The site on this serine hydrolase poses a mixed chemical problem. Its strands are rich in glycine, alanine and valine, offering backbone hydrogen bonds and nonpolar surface, while a neighbouring helix sets methionine and leucine beside charged arginine and glutamate. A 63-residue minibinder has to suit both surfaces.

Target sequence: MQAASHLGTAGAAVGGPEGIVVAGLTEPTPAWSTIKVPIAVAALRADPSLSADAAAAITASDNDAAQRLYAVAGEAGTNAVLAELGLATGVNTAPLRPEFSTFGQTPLSVADEATLANTLACVSGAGEVLGLMGQVDPGQSYGLGTQGALFKGGWGPDDSGMYQVRQFGLLPRGDGTYVPVALTALPVDGTYETGQQMLSAMAQRLGERADSFAPAACQPAVG

Starting binder sequence: MFLEARVSDDSYAESAIEFMEKYFGMELIEEFRDDDGLHFIFRDPDNPDDAMIFFDNVPVEIR

Predicted structure:
Amino acid sequence: MQAASHLGTAGAAVGGPEGIVVAGLTEPTPAWSTIKVPIAVAALRADPSLSADAAAAITASDNDAAQRLYAVAGEAGTNAVLAELGLATGVNTAPLRPEFSTFGQTPLSVADEATLANTLACVSGAGEVLGLMGQVDPGQSYGLGTQGALFKGGWGPDDSGMYQVRQFGLLPRGDGTYVPVALTALPVDGTYETGQQMLSAMAQRLGERADSFAPAACQPAVG
Amino acid sequence: MFLEARVSDDSYAESAIEFMEKYFGMELIEEFRDDDGLHFIFRDPDNPDDAMIFFDNVPVEIR
């Protein structure tokens, strides 16, 4: 191939008949705001009155709401949820880059996030959070959000200011069941906008093919 | 629009093609080798943009 304009490099994980299939960028990277999902589950388990903060953290990715949820969930509560989801890693507590939340620097791969999506509906307290993942604000509903998914995004810059943009969630199949998906993008120009473009292009392909994927082991309750 | 897949090992070529065709619904149009390894180029028939997203080191399926 001589040269199309290179947007960047990507990683994907999707449900396959023999398990989650992964390609591309498969190493753990900061979860960014995707970590707000297990935090919100843990917080609502501990204190069901936190629905407003959960809604803000999930639908708007509100950082102050996420901090209030984490103050209740704590490291122990969040790690309990991560373990129930089948994830080996715990939430990061080290002040690696102090300008960002410690929990947003939790290393998760696309395989980890597809695993999270695959099991989320079986975890106690996840029902409200799954509902909120279908109500993400329009300004954040690129990528999986263009395909009717229940999803959460995360994004942030490296030390050079170059953005990573990622999403994970549940894509609807024609029969009403959901399939697990996780995507990540490293745009070559380092911009959030190009990362959104990359995720939207990939998500469109996956959304059109969702009936070909294996449904998640755990399915959200039918609304 | 195009996707490029580079396999981490030649033995993964079939699974890389299957991944892009089955899960992304994209059409294989080119195969080439360079110093970095074996590459496959796929075309999105529904998006005419001359842009490419790169998938480096297509791995084995996780169970």

All structures here are computed, and every binding outcome is a prediction drawn from them, not a measurement. Each variant is made from the best design so far, called the parent, and compared with it.

## Variant 1: F19V

With F19V, the binder's predicted hold on the target loosens. F19, in the binder's first helix, rests against target V21 and A23, whereas valine only grazes V21. The short, branched side chain probably cannot reach across this nonpolar patch, and the parent keeps F19.

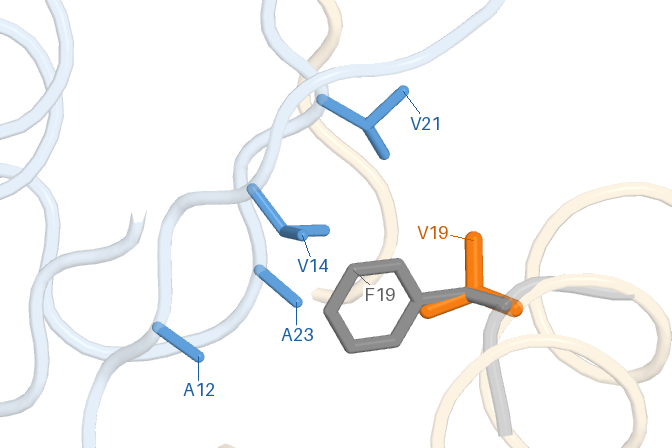
F19V, with the old side chain in gray, the new one in orange and target A12, V14, V21 and A23 in blue. Only one of the repeated predictions is pictured each time, with dashes for its possible hydrogen bonds; the text counts only contacts that most of the models share.

## Variant 2: F55W

F55W seems to hurt predicted binding badly. On the binder's fourth strand, F55 lies over target A10, G11, A23, G24 and M202. Tryptophan trades G11 for A12, and binder F2 loses contact with target M1. The larger ring may fit poorly so close to the target backbone. F55 stays.

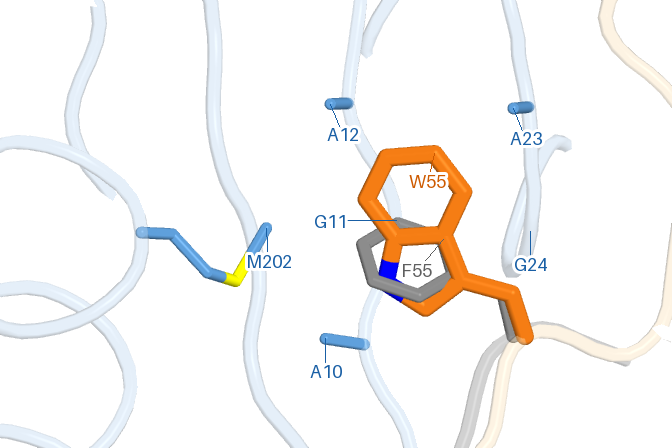
F55W among target A10, G11, A12, A23, G24 and M202.

## Variant 3: D44Q

With D44Q, the binder is predicted to underperform the parent by a wide margin. Binder loop residue D44 lies against target R205 and forms a salt bridge with it. Neutral glutamine cannot pair charges, which is a likely cause, but the variant cannot be placed reliably enough to read its contacts. D44 stays.

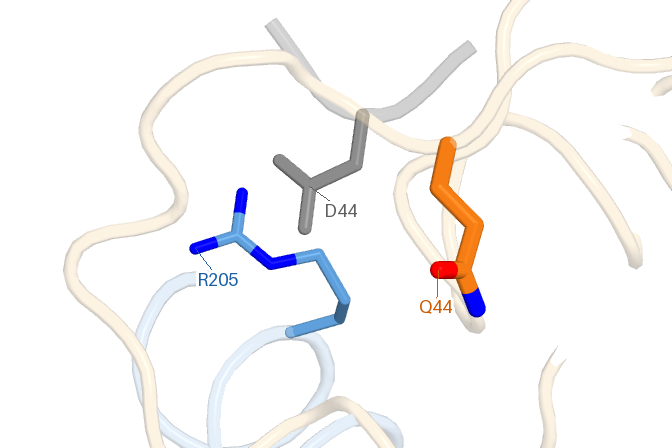
D44Q beside target R205, with the variant laid onto the parent's pose.

## Variant 4: F24Y

It seems that the F24Y variant binds far less strongly than the parent in the model. F24, in the binder's first helix, nestles against target M202, R205 and L206. The variant's position on the target is uncertain. One plausible cause is the cost of burying a hydroxyl without a hydrogen-bond partner. The change is dropped.

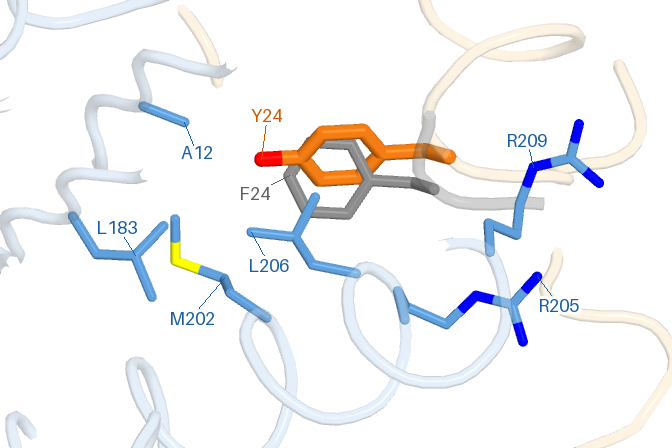
F24Y with target A12, L183, M202, R205, L206 and R209.

## Variant 5: D56G

In the D56G variant, predicted recognition of the target is poorer than in the parent. D56, on the binder's fourth strand, only brushes target G24, and glycine makes no lasting contact. With so little contact lost, a more flexible strand may be the cause. D56 stays.

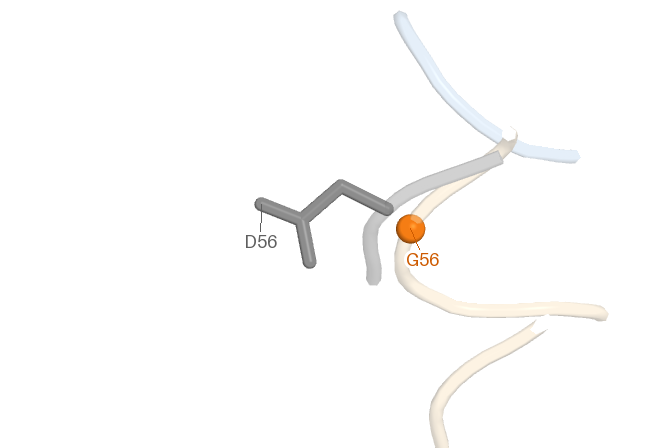
D56G, with no target residue near enough to draw.

## Variant 6: F54W

With F54W, the modelled hold on the target is about unchanged. Binder F54, also on the fourth strand, forms backbone hydrogen bonds with target G8 and A10 and leans on T9. Tryptophan preserves these and also reaches target H6. There appears to be room for a larger ring but no clear benefit, so the change is not kept.

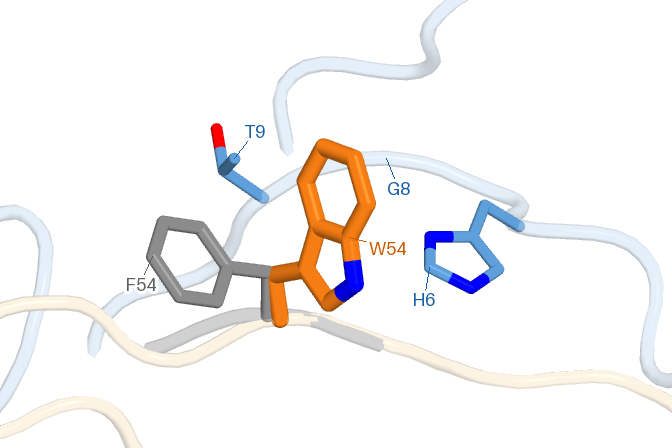
F54W next to target H6, G8 and T9.

## Variant 7: D50A

D50A seems to hurt predicted binding. Binder loop residue D50 touches target A4 and makes a backbone hydrogen bond with S5. Alanine keeps the bond but loses A4, and binder V58 comes away from target A23. The aspartate side chain may help seat this loop, and the parent retains it.

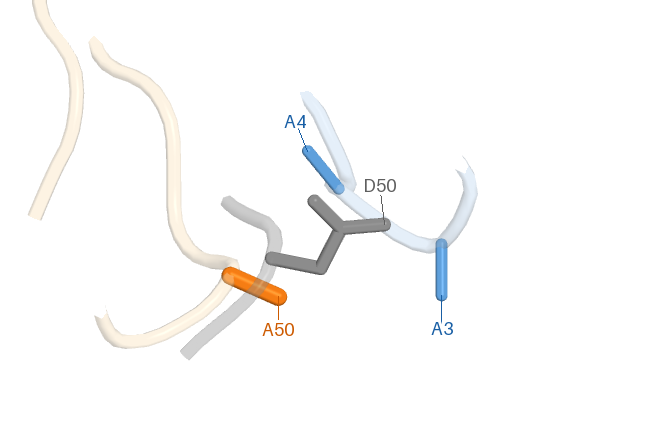
D50A near target A3 and A4.

## Variant 8: P59G

Assessed in the model, P59G falls far short of the parent. P59, in a binder loop, only skims target V22 and A23, yet the variant has no dependable bound arrangement. Such light contacts hardly explain the loss, so glycine may instead leave the loop too mobile. The change is dropped.

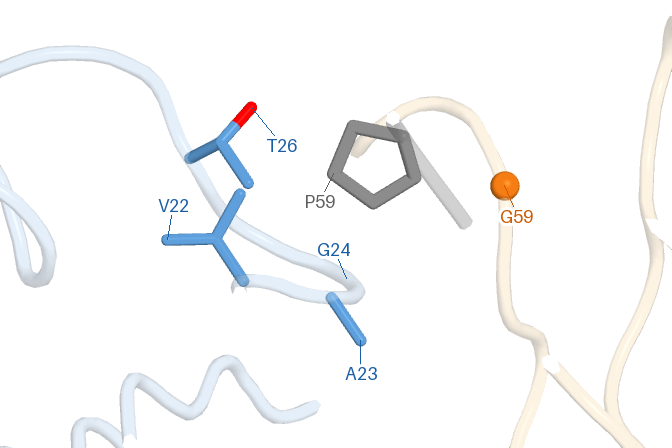
P59G with target V22, A23, G24 and T26, the variant laid onto the parent's pose.

## Variant 9: F19M

The F19M variant is expected to bind less strongly than the parent. Methionine keeps target V21 but misses A23. Along the same binder helix, Y23 loses target V14 and F24 loses target M202. Together with F19V, this suggests that a broad ring seats the helix better than either aliphatic side chain. F19 stays.

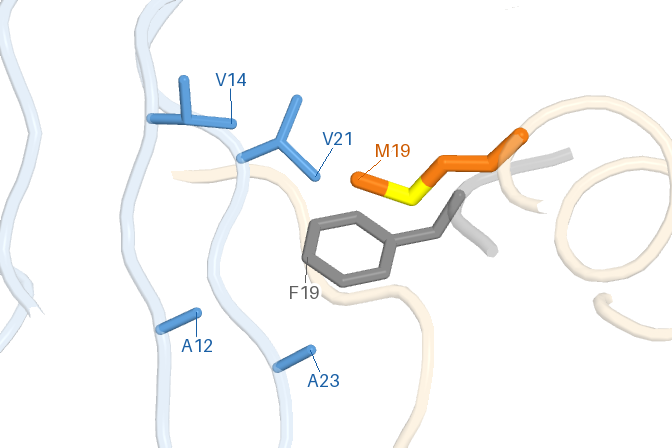
F19M facing target A12, V14, V21 and A23.

## Variant 10: F54Y

In the F54Y variant, predicted recognition of the target improves over the parent. Like phenylalanine, tyrosine bonds through its backbone to target G8 and A10 and rests on T9, so the contacts do not explain the gain. A hydroxyl may suit a partly exposed position. F54Y is carried forward.

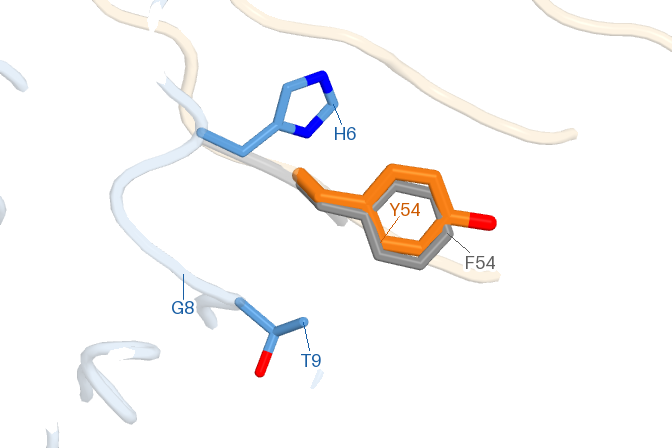
F54Y next to target H6, G8 and T9.

## Variant 11: F55Y and R63H

With F55Y and R63H together, the predicted hold loosens sharply. Binder Y55 covers much the same patch as F55, exchanging target A12 for G24. At the binder's C-terminus, R63 lies against target I20 and shares a backbone hydrogen bond with it, whereas H63 merely grazes target E18. Binder M26 also loses target R205, and binder D56 loses a backbone bond that this parent makes to target G24.

A buried hydroxyl or a released terminal strand could be responsible, and this variant cannot separate them. Neither change is kept.

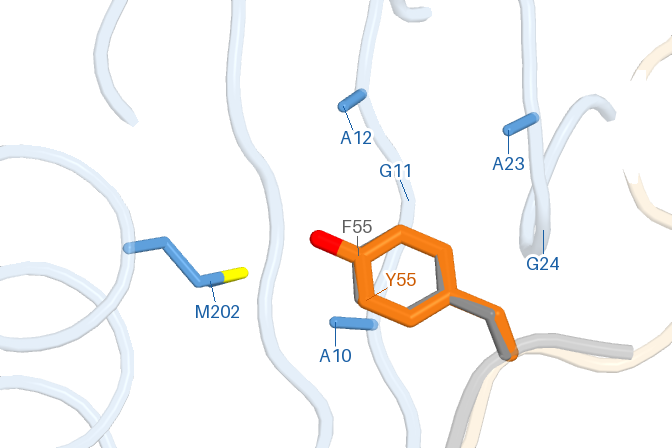
F55Y among target A10, G11, A12, A23, G24 and M202.

## Variant 12: P59K

P59K seems to help predicted binding. In the parent, this loop proline lightly touches target V21, V22 and A23, while lysine brushes only V22. Binder F55 and V58 lose target A23, and binder D56 loses its backbone bond to target G24. These losses do not account for a gain. Proline itself appears dispensable, so the trouble with P59G may be particular to glycine. P59K joins F54Y in the parent.

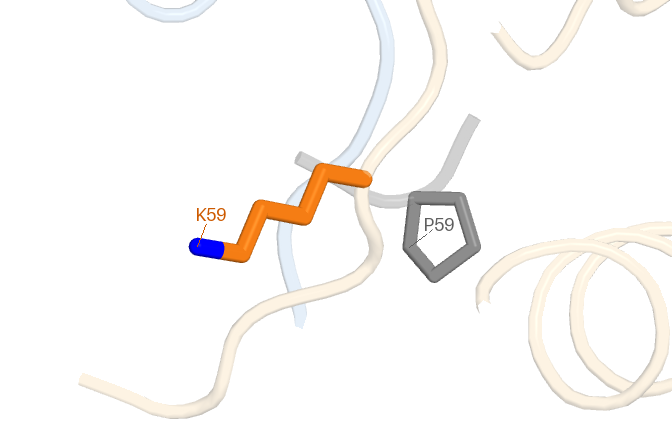
P59K, with the old binder laid onto the new pose and no target residue near enough to draw.

## Variant 13: G25A and I53L

With G25A and I53L, the binder is computed to underperform the parent. In the loop after the binder's first helix, A25 keeps glycine's backbone hydrogen bond to target R205 and adds contact with R209. On the fourth strand, L53 meets target L7, M198 and M202, as isoleucine does. Binder F55 gains target A23 and G24, while binder Y54 loses target T9.

Alanine may strain a turn suited to glycine, or leucine may support the strand less well than isoleucine. Neither is tested alone, and both are dropped.

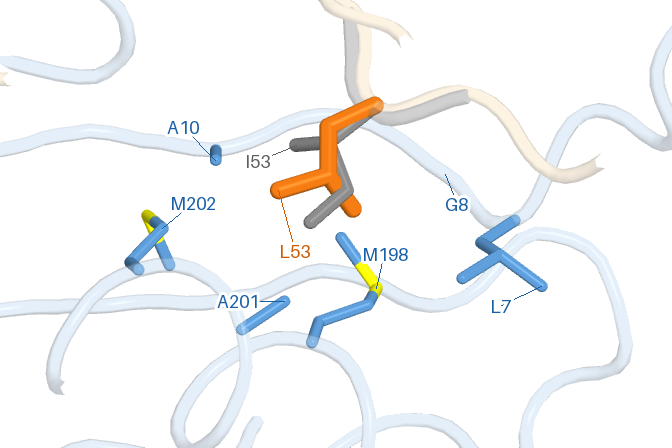
I53L with target L7, G8, A10, M198, A201 and M202.

## Variant 14: A51L

It seems that the A51L variant binds about as strongly as the parent in the model. At this position on the binder's fourth strand, both side chains touch target L7. The extra bulk finds no new partner, which may be why it makes little difference. A51 stays.

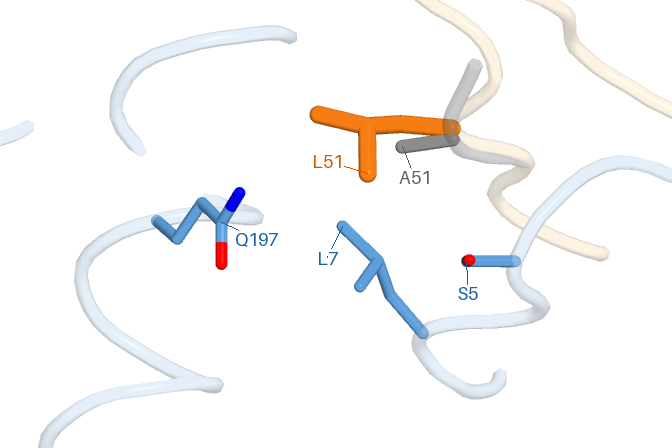
A51L near target S5, L7 and Q197.

## Variant 15: M20F and M52V

In the variant with M20F and M52V, predicted recognition is better than in the parent. Position 20, in the binder's first helix, has no persistent target contact before or after. On the fourth strand, V52 keeps methionine's backbone bonds to target S5 and L7 and its contact with target M1, but gives up A4. Binder F55 picks up target A23 and G24.

Valine may favor the strand conformation, and phenylalanine may firm up the binder's own core, but the credit cannot be divided. Both changes are carried forward.

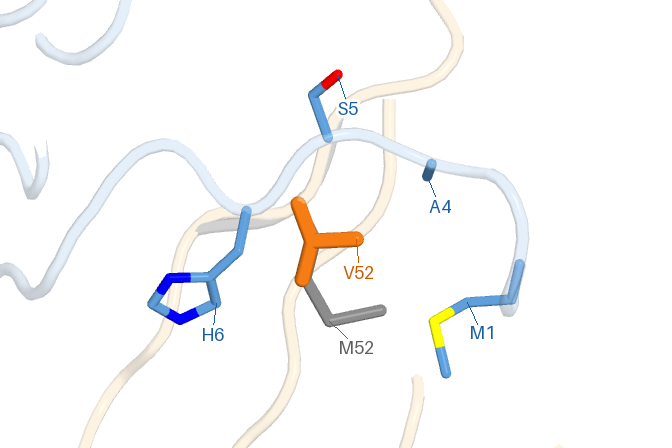
M52V beside target M1, A4, S5 and H6.

## The resulting design

The best design overall carries M20F, M52V, F54Y and P59K. It is predicted to bind far better than the starting binder, and its interface is modelled with confidence.

Final binder sequence: MFLEARVSDDSYAESAIEFFEKYFGMELIEEFRDDDGLHFIFRDPDNPDDAVIYFDNVKVEIR

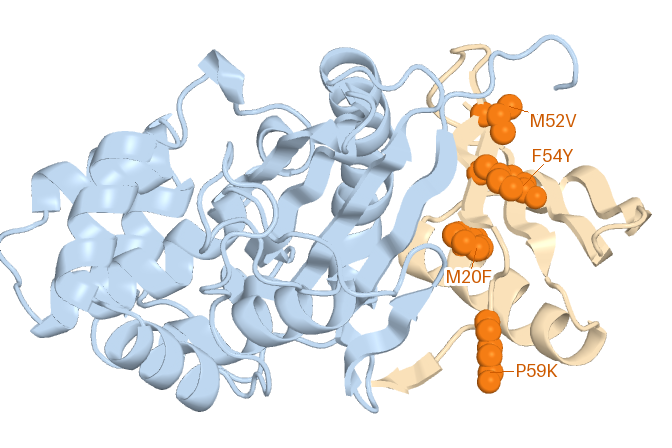
The whole final complex, with the target in pale blue, the binder in pale orange and the side chains changed by M20F, M52V, F54Y and P59K as orange spheres.

## What this target wants

The predictions favor a binder that pairs with the target's backbone: binder V52 with target S5 and L7, Y54 with G8 and A10, E61 with V22, and R63 with I20. Tyrosine is the best of the rings compared at binder position 54, and lysine is preferred at 59. Valine at 52 is supported only alongside phenylalanine at 20.

For nonpolar packing, they favor phenylalanine at binder positions 19, 24 and 55, which together cover the target's small strand residues and its helix around M202. Target R205 is best met with negative charge, supplied by binder D44 and the untested D46.

The predictions argue against valine or methionine at binder position 19, tyrosine at 24, glutamine at 44, alanine at 50, tryptophan at 55, and glycine at 56 or 59. F55Y with R63H, and G25A with I53L, are disfavored as pairs.